A binder for this site on a SET domain-containing protein from Fungi incertae sedis faces a mixed chemical problem. The surface, built mostly of strands and loops, sets aliphatic and aromatic side chains beside aspartates, asparagines and exposed backbone, so a partner has to cover nonpolar groups without leaving their polar neighbours unsatisfied. All structures and binding outcomes described here are predictions from models of the complex, not measurements.

Target sequence: MPSNQECETDVNKPLSFNKDLSELVQVLKPLNGEKNFTSKLVSKVHFKAGQIIYPLKGLTLAKKRYTTVQIGENNHIELNSDLVYMNHSCDPSVNVDTDNRFVIAMKDIAPGAELTFFYPTTEWDMDQPFQCWCSHPKCIKEVQGAKYLPKHVFEENKYIFNSHILKLKASE

Starting binder sequence: MTDEEQNFLVLKLLYRYLREGTEESEQAAMAEIRKMTPENRELFLKQYPEESEAFERVLAKALAQ

Predicted structure:
């Protein structure tokens, strides 16, 4: 069945990407017996601030759970790649841009440095909130989703929030 | 927002406009570009040289309105 419906609906698709994700990033997993070390995603290469790191492709719609990313007011997806290993940071290195469907560097990222994003930029109301221990001066302490963030966080950081989060916040 | 943060937002809005091509996405990019000082517009061009043609095109429209 020849269908170009995906192509027709995506005429302005983001830049094509020729590299495998595994050429760009690596998952570091805890050693045997290490209970307090969480898996993390680190860069294998240098990225400049503003550089598109990787497209969000191969996504599948899913019910919300700890591995999903919210891409709309009521829509969640599985990333289906090692991007799922990106941890939360209150001083993130990347932005997950669900409007443009890519991961983009927020700062220069050296090889070995962790790729992290601010989870409330995509997640409105998380099923599994957790305590953040990053000790960054801007640390929000508790990561619950954007619904629970103080108003000033949105005003000071509007540039990092995806449109579905801004729309949900405005509808409250 | 710092100048660098404002420029990151502008970058994302330009990409959204280039992707979607709608009046709404164009107006969002123009609105944020109008808020920039001339100095920050020069910083944007230095920071994001590959996007400079799209930026200047939208800037020209923003200033004409």
């Amino acid at each position: 069945m020849p269908s170009n419906q995906e192509c027709e609906t995506d005429v302005n698709k983001p830049l094509s990407f020729n590299k495998d994700l595994s050429e760009l990033v690596q998952v570091l997993k805890p050693l045997n017996g290490e209970k307090n070390f969480t898996s993390k995603l680190v860069s294998k290469v240098h990225f400049k601030a503003g550089q598109i790191i990787y497209p969000l492709k191969g996504l599948t719609l899913a019910k919300k759970r700890y591995t999903t990313v919210q891409i709309g007011e009521n829509n969640h997806i599985e990333l289906n790649s090692d991007l799922v290993y990106m941890n939360h940071s209150c001083d993130p290195s990347v932005n997950v841009d669900t409007d443009n469907r890519f991961v983009i560097a927020m700062k220069d990222i050296a090889p070995g440095a962790e790729l992290t994003f601010f989870y409330p930029t995509t997640e409105w109301d998380m099923d599994q909130p957790f305590q953040c221990w990053c000790s960054h001066p801007k640390c929000i302490k508790e990561v619950q989703g954007a619904k629970y963030l103080p108003k000033h966080v949105f005003e000071e950081n509007k540039y990092i929030f995806n449109s579905h989060i801004l729309k949900l916040k405005a509808s409250e | 927002m710092t100048d660098e943060e404002q420029n990151f937002l502008v970058l994302k809005l330009l990409y959204r406009y280039l992707r979607e091509g709608t009046e709404e996405s164009e107006q969002a990019a123009m609105a944020e570009i109008r808020k920039m000082t001339p100095e920050n517009r020069e910083l944007f061009l230095k920071q994001y040289p590959e996007e400079s043609e799209a930026f200047e095109r939208v800037l020209a429209k923003a200033l004409a309105q």

The starting design is a 65-residue helical minibinder that meets the target chiefly through its first helix. Each candidate is made from, and compared with, the best design so far, called the template. All changes are in the binder.

Candidate 1 carries K12N. Binder Lys12, midway along the first helix, lies against target Asp97 and hydrogen bonds to Asn95 and the backbone of Tyr159, while its own backbone bonds to Asn100. When this change is put into the binder, predicted affinity falls sharply. No reliable bound arrangement emerges. Asparagine is short and neutral, so it probably can neither reach the lysine's partners nor complement the nearby carboxylate.

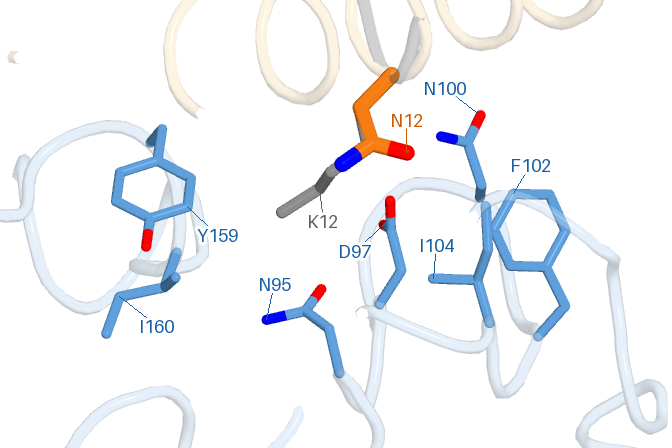
K12N overlaid on the template's pose near target Asn95, Asp97 and Tyr159, with the old side chain gray, the new one orange and target residues blue. These views use one predicted model apiece and draw its polar contacts as dashes; the description keeps to bonds found in a majority of the models.

Candidate 2 combines L9I, K12E and R16L. Alongside Lys12, binder Leu9 rests on target Tyr159, and binder Arg16 forms a salt bridge with Asp99. Carrying these changes, the binder is predicted to bind far worse than the template, and its placement is uncertain. Removing two positive charges and adding a negative one opposite two aspartates is a plausible cause, although the contributions cannot be separated.

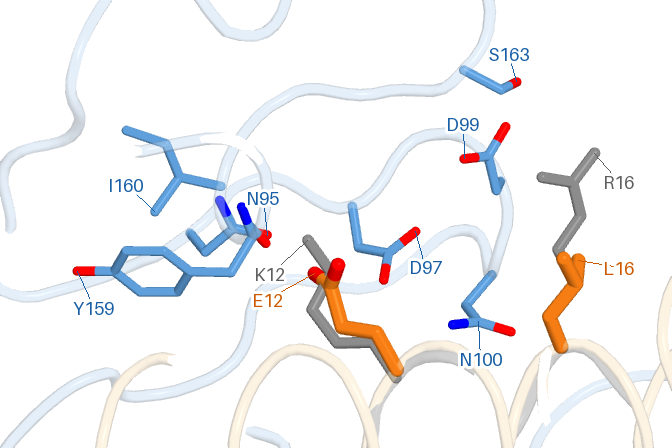
K12E and R16L overlaid on the template's pose near target Asn95, Asp97, Asp99 and Asn100.

Candidate 3 takes L9I alone, replacing the leucine on target Tyr159 with its isomer. If this change is introduced, binding is expected to weaken greatly. The binder shifts: Ile9 meets target Ile160 instead, and binder Met1 and Glu5 also lose Tyr159. Isoleucine branches closer to the backbone than leucine, which may prevent it from fitting against the ring despite its similar hydrophobicity.

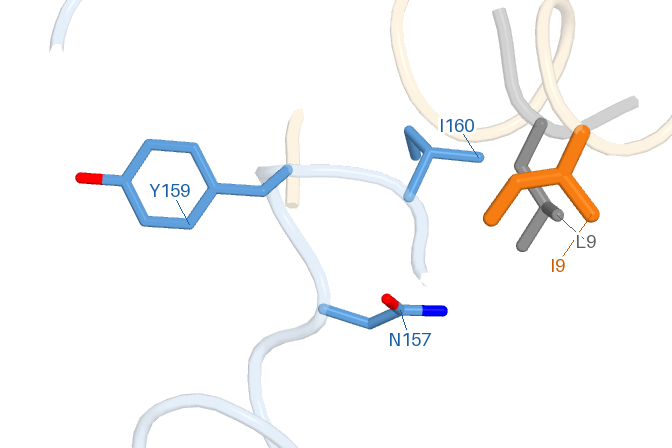
L9I with target Asn157, Tyr159 and Ile160.

Candidate 4 combines E5W, L9V and R19Y. Binder Glu5 packs against and hydrogen bonds to target Tyr159, next to Leu9, while binder Arg19 lies on Asn100, close to the like charge of target Arg101. Should these changes be made, modelled recognition of the target deteriorates severely. The model finds no convincing placement. Valine shares isoleucine's early branch and may share its difficulty, but either new aromatic could also be responsible.

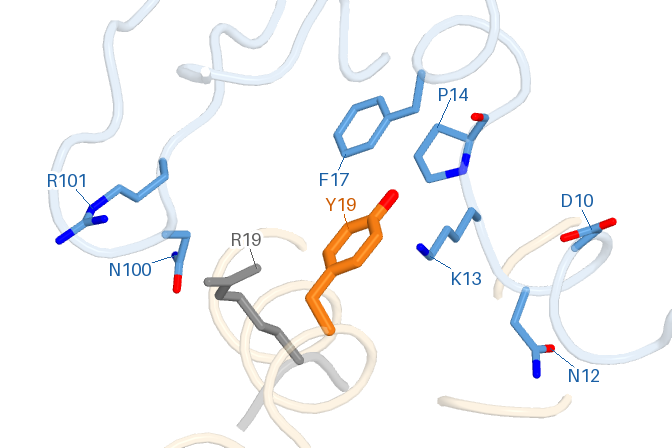
R19Y with target Pro14, Phe17, Asn100 and Arg101.

Candidate 5 carries M1G, at the binder's N-terminus, where the methionine touches target Tyr159. With this change in place, predicted affinity falls. Glycine makes no lasting contact, and as the binder moves, its Glu5 loses the hydrogen bond to Tyr159 and its Phe8 leaves the ring. The methionine may help to keep this end of the helix seated.

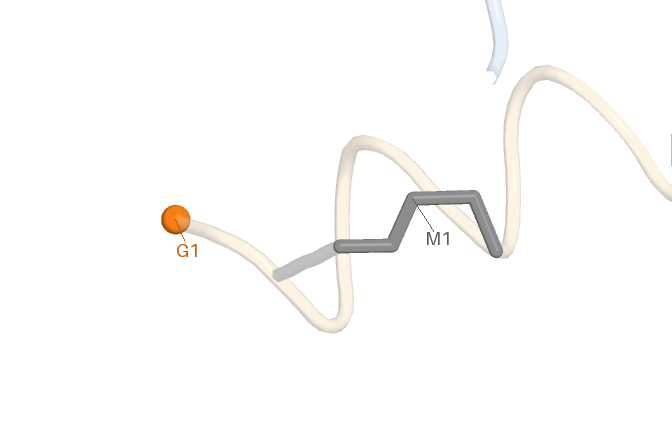
M1G, with the template overlaid on the new pose and no target residue close enough to draw.

Candidate 6 carries R16Y. Binder Arg16 lies against target Asp99, pairs with its charge and bonds to Asn100 through its own backbone. The resulting binder is predicted to bind much worse than the template, with no dependable pose. A rigid, neutral ring is probably a poor substitute for a flexible cation beside this acidic loop.

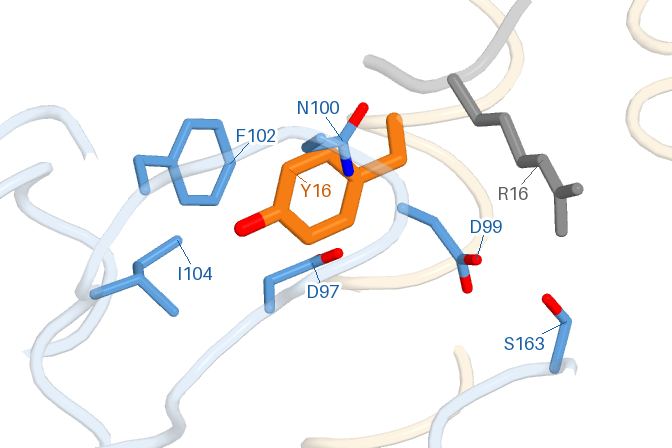
R16Y overlaid on the template's pose near target Asp97, Asp99 and Asn100.

Candidate 7 carries F8M. Binder Phe8 sits among target Asn95, Ile104, Met106 and Tyr159. If methionine is introduced here, computed binding weakens markedly. Met8 keeps Ile104 and Met106 and reaches Ile160, but gives up Asn95 and Tyr159, and in the shifted complex binder Arg16 parts from Asp99. The broad, flat ring appears to bridge the strands and the Tyr159 loop in a way that a slender chain cannot.

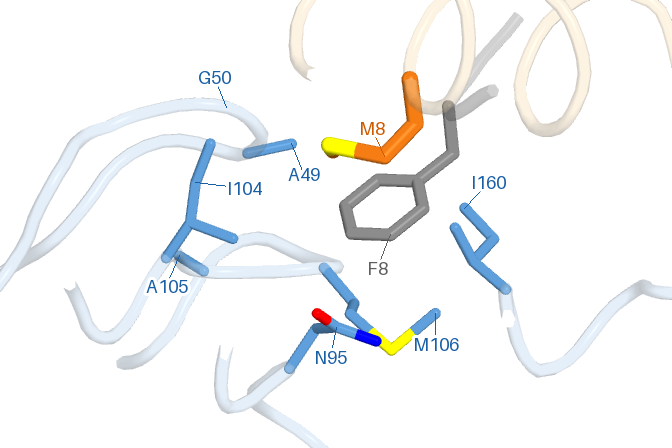
F8M with target Asn95, Ile104, Met106 and Ile160.

Candidate 8 combines L11Y, K12S and R16Y. Binder Leu11 covers target Gly50, while Lys12 and Arg16 face Asp97 and Asp99. Should all three changes be made, recognition is expected to deteriorate sharply. No trustworthy complex is obtained. R16Y is damaging by itself and serine lacks lysine's reach and charge, so the result says little about tyrosine at position 11.

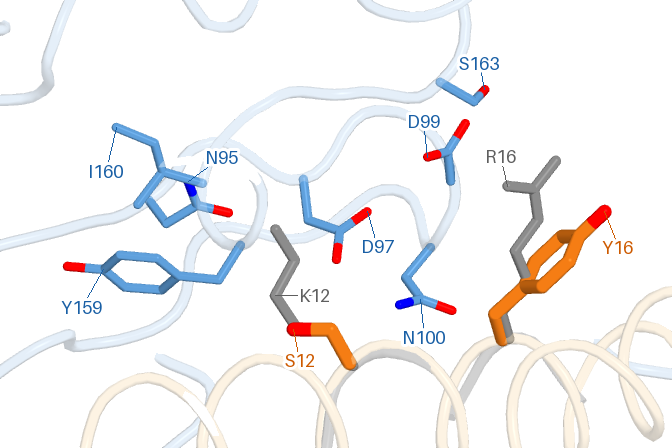
K12S and R16Y overlaid on the template's pose near target Asn95, Asp97, Asp99 and Asn100.

Candidate 9 carries L9A, trimming the leucine on target Tyr159 to a methyl group. When this change is made, predicted affinity falls, though less steeply than with isoleucine. Ala9 has no persistent target contact, the binder shifts, and its Glu5 no longer hydrogen bonds to Tyr159. Together, the two variants suggest that leaving this space empty costs less than filling it with an ill-fitting shape.

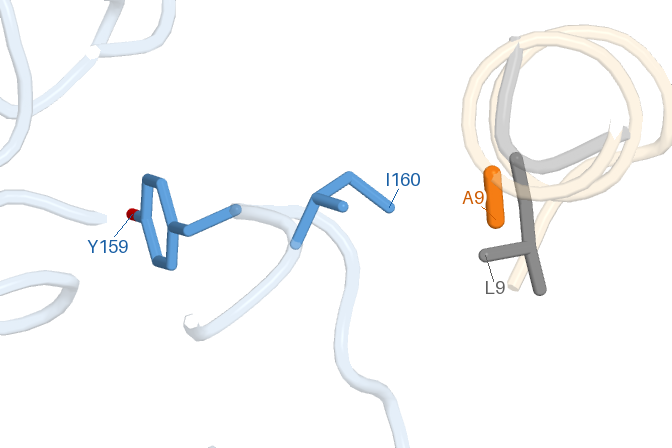
L9A with target Tyr159 and Ile160.

Candidate 10 carries E20V, late in the first helix, where the glutamate has no regular contact with the target. With this change, the binder is predicted to bind much like the template, which is retained. Val20 also stays clear. Elsewhere, binder Tyr15 gains target Ile104, binder Glu5 loses its hydrogen bond to Tyr159, and binder Arg16 trades the Asp99 salt bridge for a bond to that residue's backbone. Some polar contacts can apparently rearrange at little net cost.

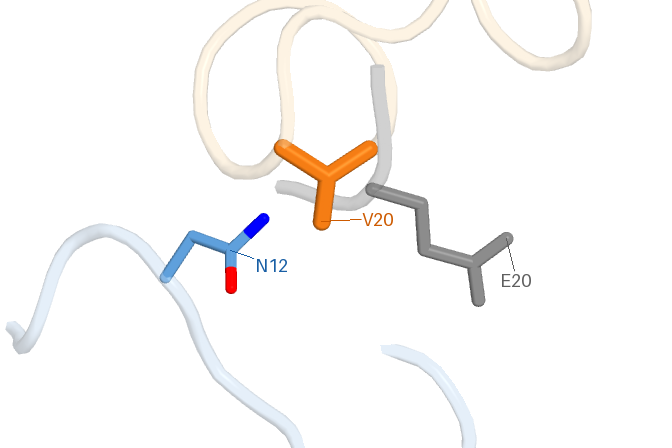
E20V with target Asn12.

Candidate 11 carries K12R, at the lysine that reaches target Asn95, Asp97 and the Tyr159 backbone. If arginine is introduced, binding is predicted to improve, and this candidate becomes the template. Arg12 forms a salt bridge with Asp97, hydrogen bonds to the backbones of Tyr159 and Phe161, packs against Ile160 and keeps the main-chain bond to Asn100. Binder Phe8 also gains Ile160, while the bonds from position 12 to Asn95 and from binder Glu5 to Tyr159 are lost. The guanidinium group, with its longer reach and several donors, probably engages the carboxylate and the loop carbonyls together more readily than lysine's amine does.

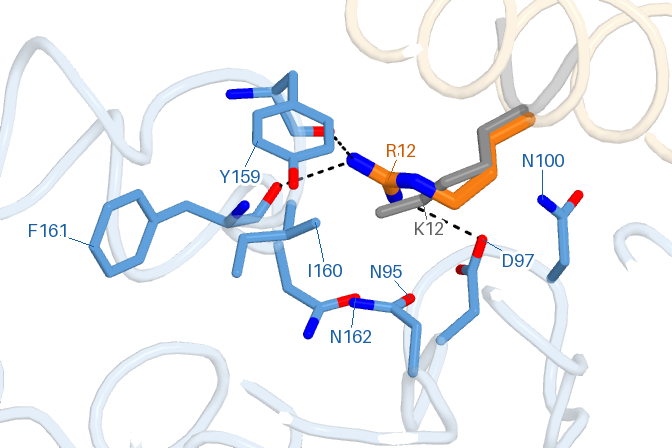
K12R with target Asp97, Asn100, Tyr159, Ile160 and Phe161.

Candidate 12 carries E5D. In the new template, binder Glu5 simply leans on target Tyr159. Should it be shortened to aspartate, predicted recognition deteriorates greatly. Asp5 touches target Lys158 instead, and binder Met1, Phe8 and Leu9 all come off Tyr159 as the helix moves. Since the charge is unchanged, the missing methylene is the likely cause, through poorer packing on the ring or aspartate's weaker preference for helices.

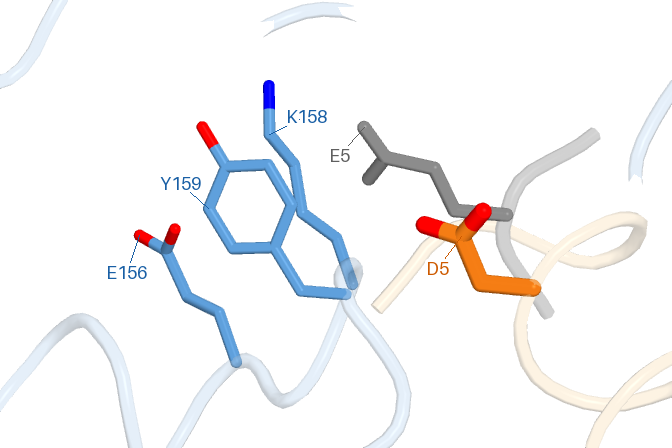
E5D with target Glu156, Lys158 and Tyr159.

Candidate 13 carries R12L, replacing the arginine that links target Asp97 to the backbone of Tyr159 and Phe161. When leucine is put here, modelled affinity drops steeply. Leu12 finds nonpolar partners in target Phe102, Ile104 and Ile160 and retains the main-chain bond to Asn100, but the side-chain polar bonds vanish, and binder Met1, Glu5 and Phe8 slip off Tyr159. Hydrophobic contact seems unable to replace a long cation at this position.

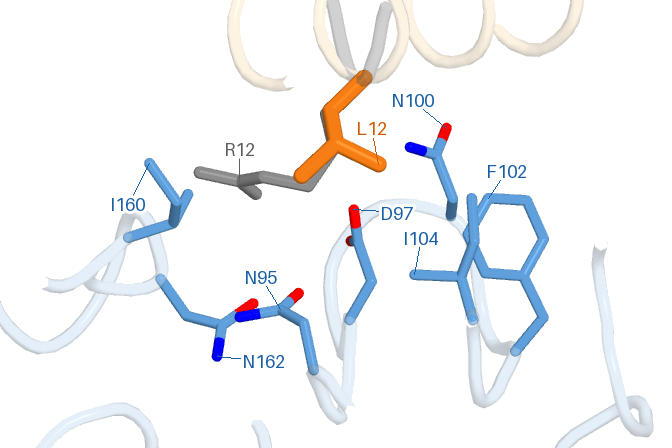
R12L with target Asp97, Phe102, Ile104 and Ile160.

Candidate 14 combines E5Q, L18M and L45K. Binder Glu5 rests on target Tyr159, binder Leu18 only grazes target Val11 and Asn12, and Leu45, in the binder's third helix, makes no sustained contact. Carrying these changes, the binder is predicted to bind better than the template and replaces it, with all three carried forward. Gln5 stays on Tyr159, while Met18 and Lys45 do not engage the target. Glutamine preserves glutamate's length and removes a negative charge near target Glu156, which could help, but the contacts do not explain the gain and no single change can be credited.

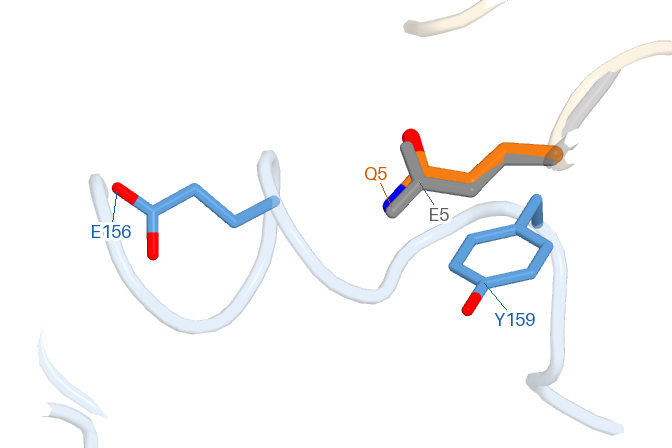
E5Q with target Glu156 and Tyr159.

Candidate 15 carries R57K, in the binder's fourth helix and away from the interface. If this change is introduced, binding is expected to stay about the same, so the template stands. The pose moves, but Lys57 remains off the target, and exchanging one remote cation for another seems to matter little.

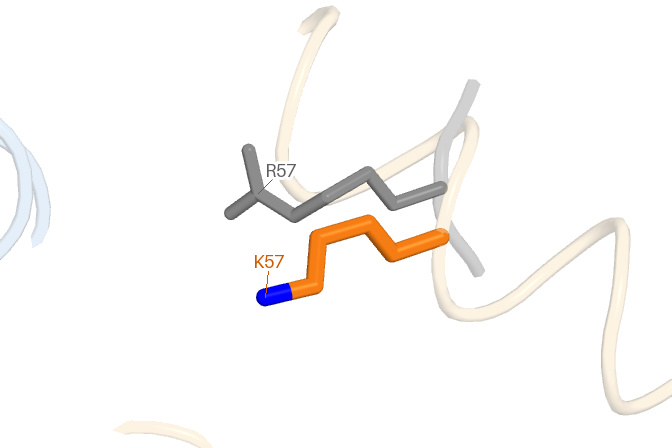
R57K, with no target residue close enough to draw.

Candidate 16 combines M1K, L9K and L11F. In the template, binder Met1 now only brushes target Tyr159, Leu9 lies against that ring, and Leu11 covers target Gly50. Should these changes be made, computed recognition deteriorates strongly. Lys1 makes no stable contact, Lys9 still touches Tyr159, and Phe11 moves onto target Ile52 and Ile104. The binder shifts, and its Phe8 and Arg12 both lose Ile160. The larger residue at 11 may displace the helix, or lysine may suit the tyrosine less well than leucine; this candidate cannot distinguish them.

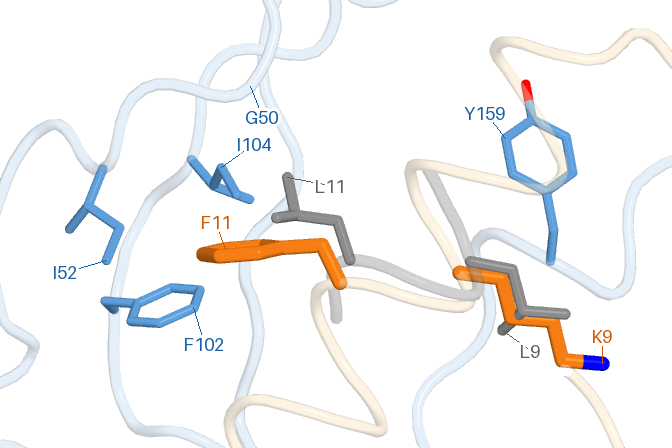
L11F and L9K with target Gly50, Ile52, Ile104 and Tyr159.

Candidate 17 combines R12Y, Y15W and R19Y. Binder Arg12 pairs with target Asp97, binder Tyr15 packs against Pro14, Ile52 and Phe102, and binder Arg19 lies on Asn100 and now bonds to the Asp99 backbone. When these changes are put into the binder, predicted affinity falls a long way, and the bound arrangement cannot be established. Losing Arg12 could be sufficient, given the leucine result, so the effects at 15 and 19 remain unresolved.

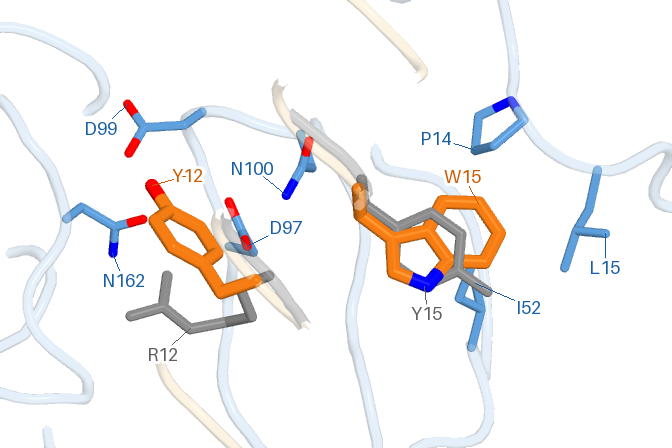
R12Y and Y15W overlaid on the template's pose near target Pro14, Ile52, Asp97 and Asn100.

Candidate 18 carries E50D, at a glutamate in the binder's fourth helix that does not engage the target. With this change, the binder is predicted to bind like the template, which is kept. Asp50 is likewise out of contact. The same shortening is costly at position 5, presumably because that side chain belongs to the interface.

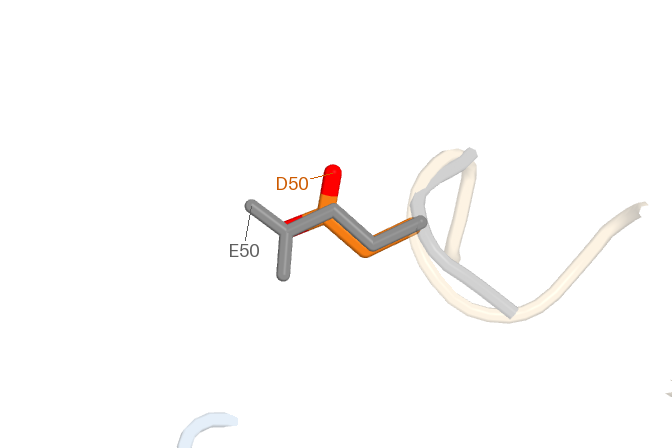
E50D, with no target residue close enough to draw.

The best design overall is candidate 14, which differs from the start by E5Q, K12R, L18M and L45K. It is predicted to bind far better than the starting design, and its interface is modelled with confidence.

Final binder sequence: MTDEQQNFLVLRLLYRYMREGTEESEQAAMAEIRKMTPENRELFKKQYPEESEAFERVLAKALAQ

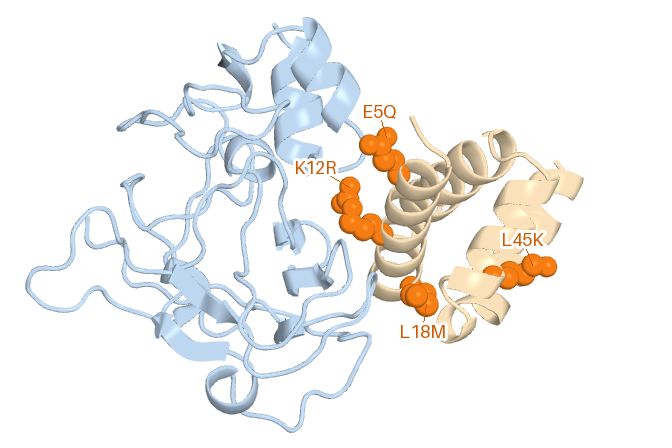
The final complex, with the target pale blue, the binder pale orange and the side chains that differ from the start shown as orange spheres.

For this target, the predictions favor a helix that presents closely fitted packing groups followed by long cations. Binder position 12 does best as arginine, joining target Asp97 to the backbone of the Tyr159 loop, and position 16 favors arginine over tyrosine beside Asp99. Around target Tyr159, the preferred set is phenylalanine at 8, which also covers Ile104, Met106 and Ile160, leucine at 9, and a side chain of glutamine or glutamate length at 5, with methionine preferred to glycine at 1. Binder Leu11 and Tyr48 on target Gly50, binder Tyr15 on Pro14, Ile52 and Phe102, and binder Arg19 on Asn100 complete the interface, though none is tested in isolation.

The models argue against short or uncharged residues at 12, tyrosine at 16, methionine at 8, early branching or truncation at 9, and aspartate at 5. Positions 20, 50 and 57 tolerate the changes tried without predicted gain. Along the contact face, even conservative changes deserve caution, since several of them move the helix off target Tyr159 and lower predicted affinity despite making new contacts nearby.